The starting design was a helical minibinder of 72 residues directed against Staphylococcal accessory regulator Z from Fusobacterium. Its fourth helix lay across a helical face of the target, and the start of its second helix met an adjacent loop. All structures and binding effects described here were inferred by computation, not measured.

Target sequence: MEVIKIDLLGYNLCVTAKKFSQLLTEKFKEYDITPEQWVIVRILFESDIQLSQKELAIKSQKDQNTVTAIIDKLEKKGYVERVKSNEDKRIFNIILKEKIKKNIKTLYEIDENLTKEICKNLTQVEVDNLEKSLKSLSNEIDIKLKTLREI

Starting design: MSEESKEFLELLYRLARRSGLSGAFKALEERGYSKEEIFRRLRKALGLDPNASEERVRRWAKVYLDEEKRKE

The two are predicted to dock like this:
């Protein structure tokens, strides 16, 4: 195996992700939702089952205090509601409300179209390789984080 | 959209009403559809790239199901 040479890859990963998030923030202003809120809404929409705040923290890879703050804001906007679980009345499940559900298709379209726009100077091969590489890096990062946190 | 695609999406909708998208996939597999065939048909019916990831297919299938439910 040849030695992998990198230059500024880690720095560029972080900066590029931050720039994309800023771009999404601008596009989402019209819909009164932030990218962080959109992550939670998307997880709720895609789930076949109702999810608690703890389950949302796990699925979003965010700490529970951060998720609580996001849910509080979404609830204030009328986008979600807390409903007591039928299985355990001490647990609240988070339910999407129609006020945001009606915009989910549009929000997916904005996200995808914006992604296409920023890739306009890349070939299909470059895009495919980038997606494959990002998945590989993400999986390795998950492994490293699990190892570090278990010590 | 082809008649075959319309029929497949209608079947998906009927199955998903009972147990969600994951349950619909399981029911389709029990009916003899391979996983590969399910995604191939959904990519075509939803107008997605033939190489669209399973995650993107599920996402847009879910959008379709939600929109169909609103028509009721």
């Amino acid at each position: 195996m040849e030695v992998i040479k990198i230059d500024l890859l880690g720095y560029n990963l972080c900066v590029t992700a931050k720039k994309f998030s800023q771009l999404l923030t601008e596009k989402f202003k019209e819909y009164d939702i932030t990218p962080e809120q959109w992550v939670i809404v998307r997880i709720l929409f895609e789930s076949d089952i109702q999810l608690s705040q703890k389950e949302l923290a796990i699925k979003s890879q965010k700490d529970q205090n951060t998720v609580t703050a996001i849910i509080d804001k979404l609830e204030k906007k009328g986008y979600v509601e807390r409903v007591k679980s039928n299985e355990d009345k001490r647990i609240f499940n988070i339910i999407l409300k129609e006020k945001i559900k009606k915009n989910i298709k549009t929000l997916y379209e904005i996200d995808e179209n914006l992604t296409k726009e920023i890739c306009k100077n890349l070939t299909q091969v470059e895009v495919d390789n980038l997606e494959k590489s990002l998945k590989s890096l993400s999986n390795e990062i998950d492994i490293k984080l699990k190892t570090l946190r278990e010590i | 959209m082809s008649e075959e695609s319309k029929e497949f999406l209608e079947l998906l909708y009927r199955l998903a009403r009972r147990s969600g998208l994951s349950g619909a996939f399981k029911a389709l597999e029990e009916r003899g559809y391979s996983k590969e065939e399910i995604f191939r048909r959904l990519r075509k019916a939803l107008g997605l790239d033939p190489n669209a990831s399973e995650e993107r297919v599920r996402r847009w299938a879910k959008v379709y199901l939600d929109e169909e439910k609103r028509k009721e």

At the centre, binder Arg59, Trp60 and Val63 covered a patch formed chiefly by target Phe45, Lys105 and Tyr108. Binder Leu21, Ser22 and Lys62 held the target loop at Asp48, while binder Arg56, Asp66, Glu67 and Arg70 formed salt bridges around the rim.

## Trial 1: Positions 56, 62 and 70

Arg56Leu, Lys62Ile and Arg70Ala together greatly diminished predicted binding. They removed salt bridges to target Glu112, Asp48 and Glu98, respectively, along with hydrogen bonds to the target backbone. No reliable pose emerged, plausibly because nonpolar side chains could replace none of these bonds.

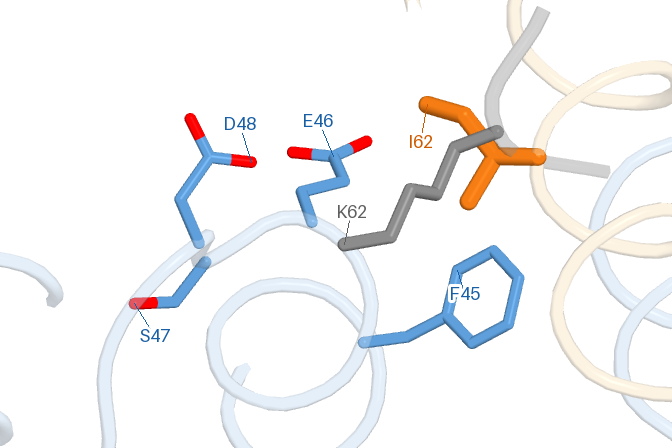
Lys62Ile near target Phe45, Ser47 and Asp48, with the old side chain gray, the new one orange and target residues blue. Dashes in these pictures mark polar contacts in a single prediction; the description keeps to bonds found in a majority of the models.

## Trial 2: Positions 21, 62 and 63

In the modelled complex, the Leu21Tyr, Lys62Met and Val63His variant bound far less favorably than the starting design and could not be placed with confidence. Methionine lacked the charge that had paired with target Asp48, and histidine brought polarity where valine had rested against target Phe45 and Tyr108.

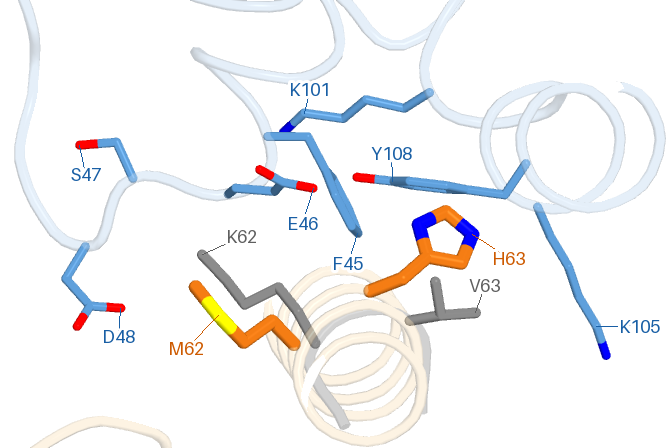
Lys62Met and Val63His near target Phe45, Asp48, Lys105 and Tyr108.

## Trial 3: Position 59

The Arg59Tyr variant showed sharply reduced predicted binding. Arginine had paired with target Glu46 and lain against Tyr108, despite the nearby positive charge of target Arg42. The variant had no dependable pose, but a rigid ring may have fitted poorly where a flexible chain had been.

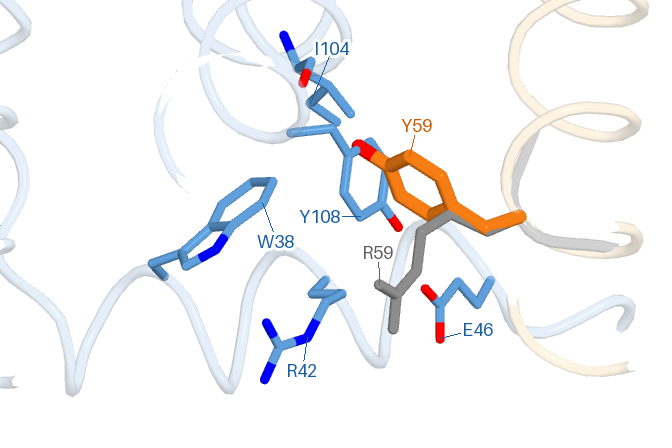
Arg59Tyr, overlaid on the earlier pose, near target Arg42, Glu46 and Tyr108.

## Trial 4: Positions 35, 59 and 60

Built with Lys35Pro, Arg59Tyr and Trp60Tyr, this variant was predicted to be much the weaker binder, with an uncertain pose. Arg59Tyr alone had already caused a large loss, so nothing could be concluded about the proline in the third helix or the smaller ring at position 60.

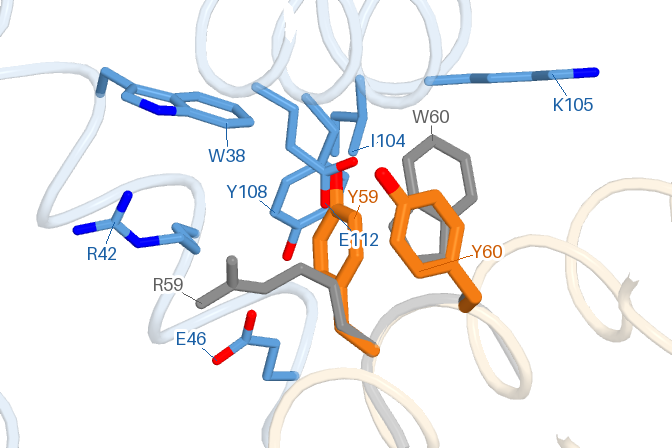
Arg59Tyr and Trp60Tyr, overlaid on the earlier pose, near target Glu46, Tyr108 and Glu112.

## Trial 5: Positions 20, 62 and 67

Gly20Ala, Lys62Glu and Glu67Leu gave a binder expected to be far looser than the starting design. Its placement was unresolved, but glutamate at position 62 would probably repel target Asp48, and leucine could not keep the salt bridge to target Lys105.

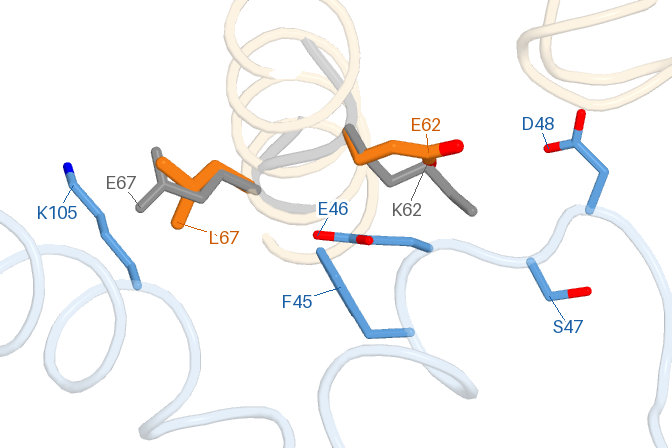
Lys62Glu and Glu67Leu, overlaid on the earlier pose, near target Asp48 and Lys105.

## Trial 6: Positions 21, 56 and 62

With Leu21Arg, Arg56Glu and Lys62Ala, computed binding deteriorated severely and no trustworthy pose remained. Position 56 now carried the same charge as its former partner, target Glu112, while alanine could form none of the lysine's bonds to the target loop.

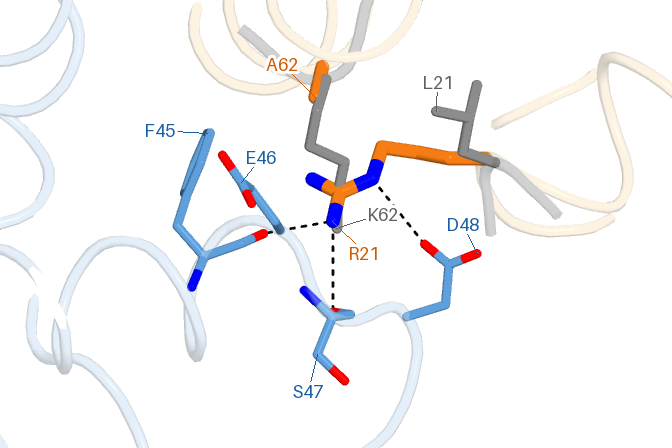
Lys62Ala and Leu21Arg near target Phe45, Ser47 and Asp48.

## Trial 7: Positions 22, 60 and 62

Ser22Thr, Trp60Val and Lys62Glu greatly diminished predicted binding, leaving the complex poorly defined. Besides the repeated charge reversal beside target Asp48, valine was probably too small to replace a tryptophan that had spanned target Lys105, Tyr108, Glu109 and Glu112.

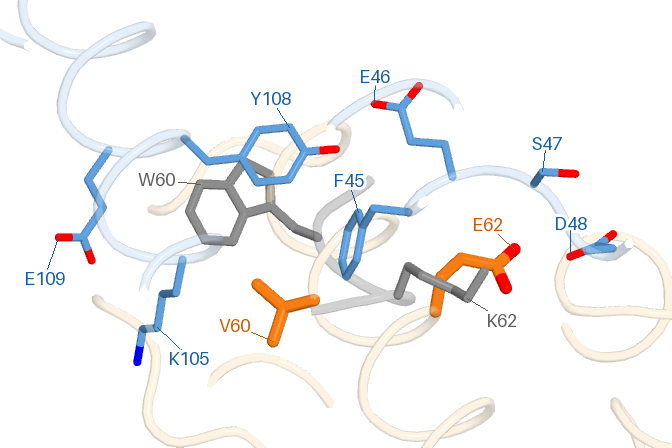
Trp60Val and Lys62Glu near target Asp48, Lys105 and Tyr108.

## Trial 8: Positions 20, 21 and 67

The Gly20Ala, Leu21Phe and Glu67Trp variant was modelled as binding less favorably, though the loss was smaller than in earlier trials. It gave up the salt bridge to target Lys105 but kept the central side chains, which may have limited the damage. Without a credible pose, the cause remained uncertain.

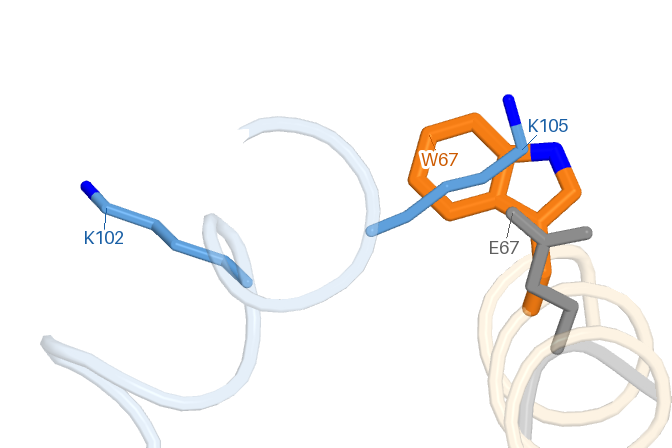
Glu67Trp near target Lys102 and Lys105.

## Trial 9: Positions 23, 59, 67 and 70

The Gly23Pro, Arg59Glu, Glu67Asp and Arg70Gln variant showed much reduced predicted binding and no reliable placement. Glutamate would have turned an attraction to target Glu46 into repulsion, although proline in the binder's second helix or the altered rim could also have contributed.

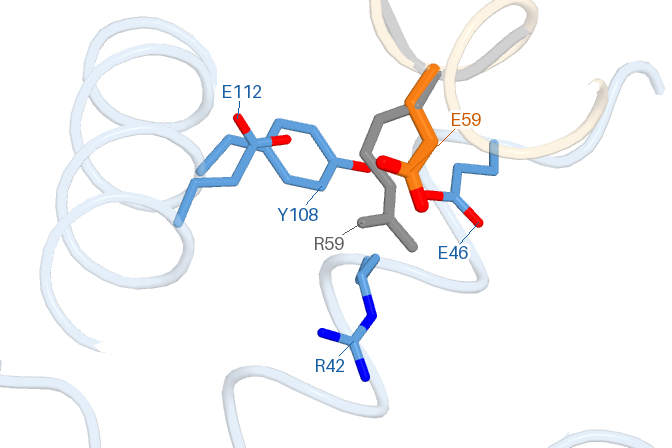
Arg59Glu, overlaid on the earlier pose, near target Arg42, Glu46 and Tyr108.

## Trial 10: Positions 20, 56 and 62

Built with Gly20Tyr, Arg56Lys and Lys62Arg, this variant was predicted to bind about as strongly as the starting design. Both exchanges of basic residues preserved their salt bridges, to target Glu112 and Asp48, suggesting that charge mattered more than exact shape. Binder Tyr20 gained packing against Asp48, while binder Arg59 lost its pairing with target Glu46 and its proximity to Arg42. The starting design remained the best design so far.

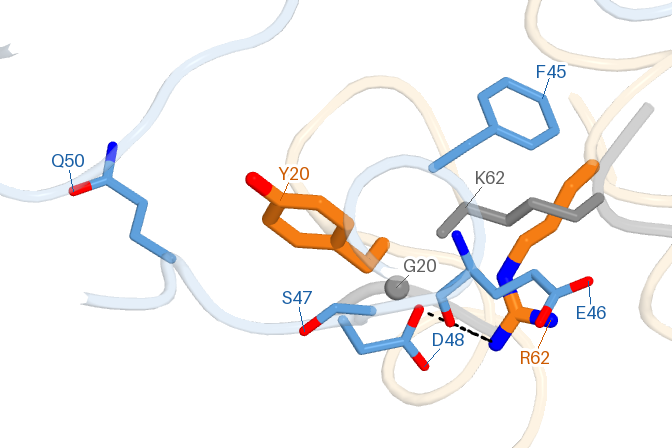
Lys62Arg and Gly20Tyr near target Phe45, Glu46 and Asp48.

## Trial 11: Position 66

Asp66Tyr gave a binder expected to be tighter, and it was carried forward. Aspartate had touched target Phe45 and paired with Lys101. Tyrosine lay against target Phe45, Glu98, Lys101 and Lys102 and hydrogen-bonded to Glu98. Long charged side chains offer hydrocarbon stems to a ring, and this broader contact apparently outweighed the loss of salt bridges from binder positions 66, 67 and 70.

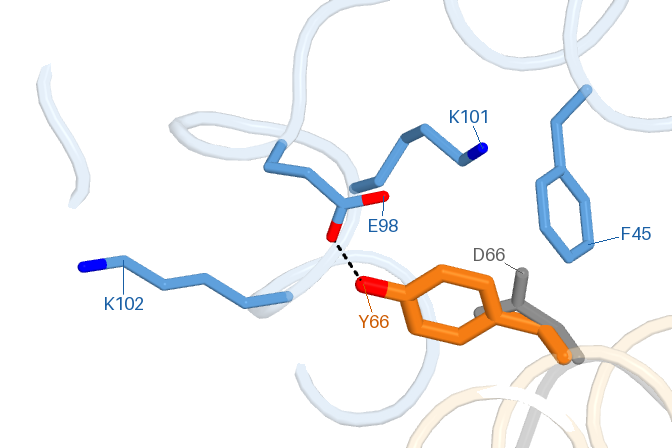
Asp66Tyr near target Phe45, Glu98, Lys101 and Lys102.

## Trial 12: Positions 59, 60 and 63

With Arg59Met, Trp60Tyr and Val63Phe, computed binding improved over the best design so far, and all three were kept. Methionine gave up the salt bridge to target Glu46, but removed a positive charge near target Arg42 and nestled against Phe45, Glu46 and Tyr108. Tyrosine covered less than tryptophan, retaining target Tyr108 and hydrogen-bonding to Glu109 instead of Glu112. Phenylalanine kept valine's contacts and also reached target Ile104. Fuller nonpolar packing was a plausible cause, though no substitution was isolated.

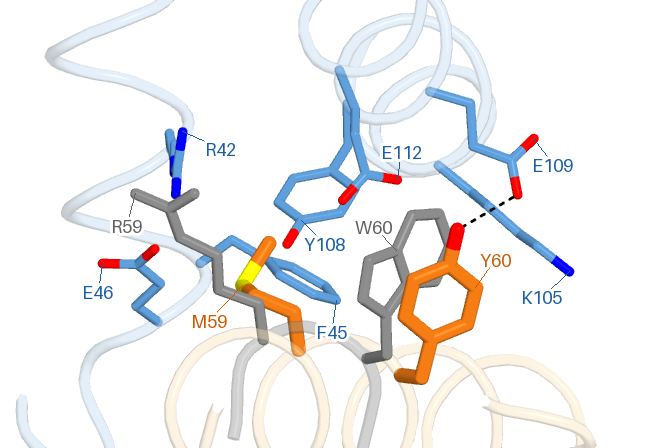
Arg59Met and Trp60Tyr near target Phe45, Glu46, Tyr108 and Glu109.

## Trial 13: Positions 20, 55, 63 and 66

Gly20His, Glu55Met, Phe63Tyr and Tyr66Ile greatly diminished predicted binding, left no convincing pose and were discarded. Methionine removed a salt bridge that binder Glu55 had by then formed with target Arg42, and isoleucine forfeited the hydrogen bond to target Glu98. The added hydroxyl at position 63 may also have been poorly accommodated beside target Ile104.

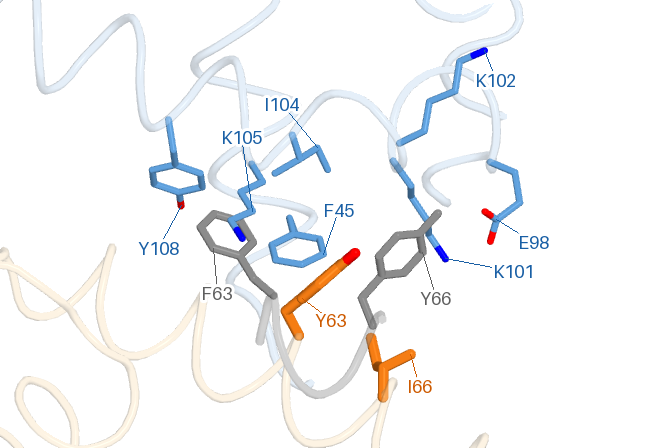
Phe63Tyr and Tyr66Ile near target Phe45, Glu98, Ile104 and Tyr108.

## Trial 14: Positions 22, 49, 55 and 65

In the modelled complex, the Ser22Thr, Asp49Glu, Glu55Arg and Leu65Ile variant bound more favorably and became the best design so far. Threonine preserved serine's hydrogen bonds to target Asp48, and binder positions 49 and 65 made no lasting contact. Position 55 switched its salt bridge from target Arg42 to Glu46, the former partner of binder Arg59. Since a like charge stayed nearby either way, the contacts did not clearly explain the gain.

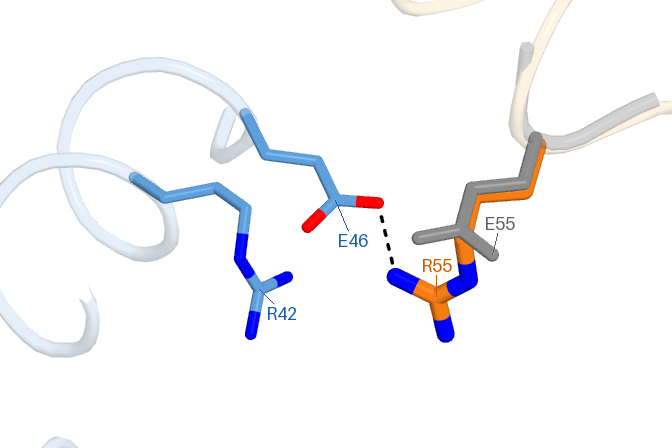
Glu55Arg near target Arg42 and Glu46.

## Trial 15: Positions 55, 56 and 59

The Arg55Asn, Arg56Asn and Met59Thr variant showed greatly reduced predicted binding and was set aside. The salt bridges to target Glu46 and Glu112 disappeared, and threonine touched only target Tyr108, losing Phe45 and Glu46. New hydrogen bonds, including one from binder Asn56 to target Tyr108, apparently could not compensate for the shorter, neutral side chains.

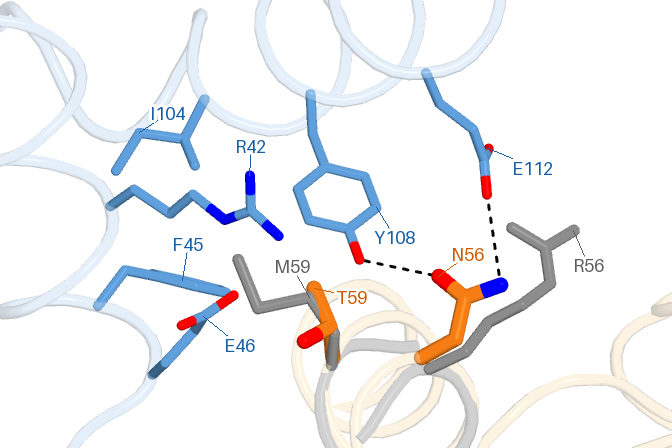
Met59Thr and Arg56Asn near target Phe45, Glu46, Tyr108 and Glu112.

## Trial 16: Positions 17, 20 and 39

Built from the best design so far, the Arg17Lys, Gly20Lys and Phe39Tyr variant was predicted to be the stronger binder and was retained. Glycine had only grazed target Asp48, whereas lysine lay against it, bringing a complementary charge nearby without forming a salt bridge. Binder positions 17 and 39 had no persistent contact before or after, although indirect contributions could not be excluded.

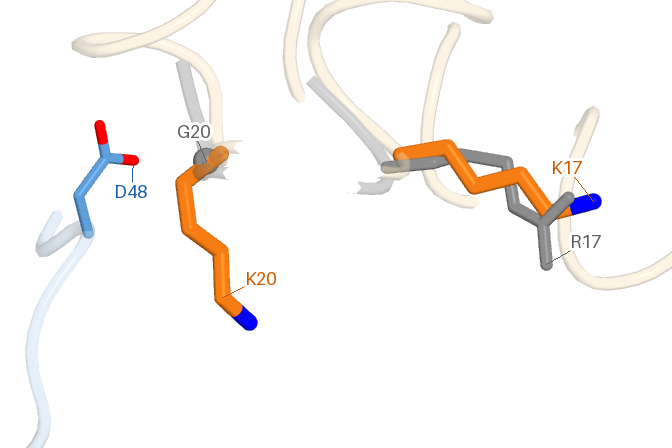
Gly20Lys and Arg17Lys, shown with target Asp48.

## The resulting design

The trial 16 variant was the best overall and was predicted to bind far better than the starting design. It combined the substitutions of trials 11, 12, 14 and 16.

Final design: MSEESKEFLELLYRLAKRSKLTGAFKALEERGYSKEEIYRRLRKALGLEPNASERRVRMYAKFYIYEEKRKE

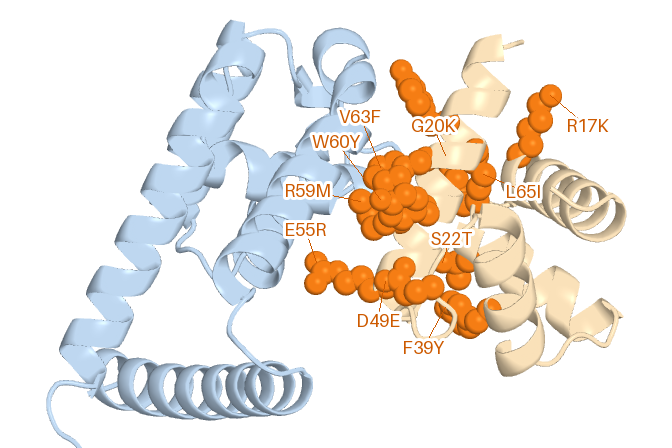
The whole final complex, with the target pale blue, the binder pale orange and side chains that differ from the start as orange spheres.

The predictions favored a largely nonpolar centre over target Phe45, Ile104 and Tyr108, supplied by a flexible methionine at binder position 59 and aromatic rings at 60 and 63. They also favored tyrosine at 66, reaching target Glu98, Lys101 and Lys102, the only gain traced to a single substitution. Around this centre, they favored basic side chains at binder positions 55, 56 and 62, facing target Glu46, Glu112 and Asp48, respectively. The same aspartate was further held by binder Lys20, the backbone at 21 and 22, and a small hydroxyl side chain at 22.

The predictions most directly disfavored tyrosine at binder position 59. On the less certain evidence of combined substitutions, they also argued against neutral or acidic residues at 56 and 62, short or acidic ones at 59, polar rings at 63, and loss of the aromatic ring at 60 or 66.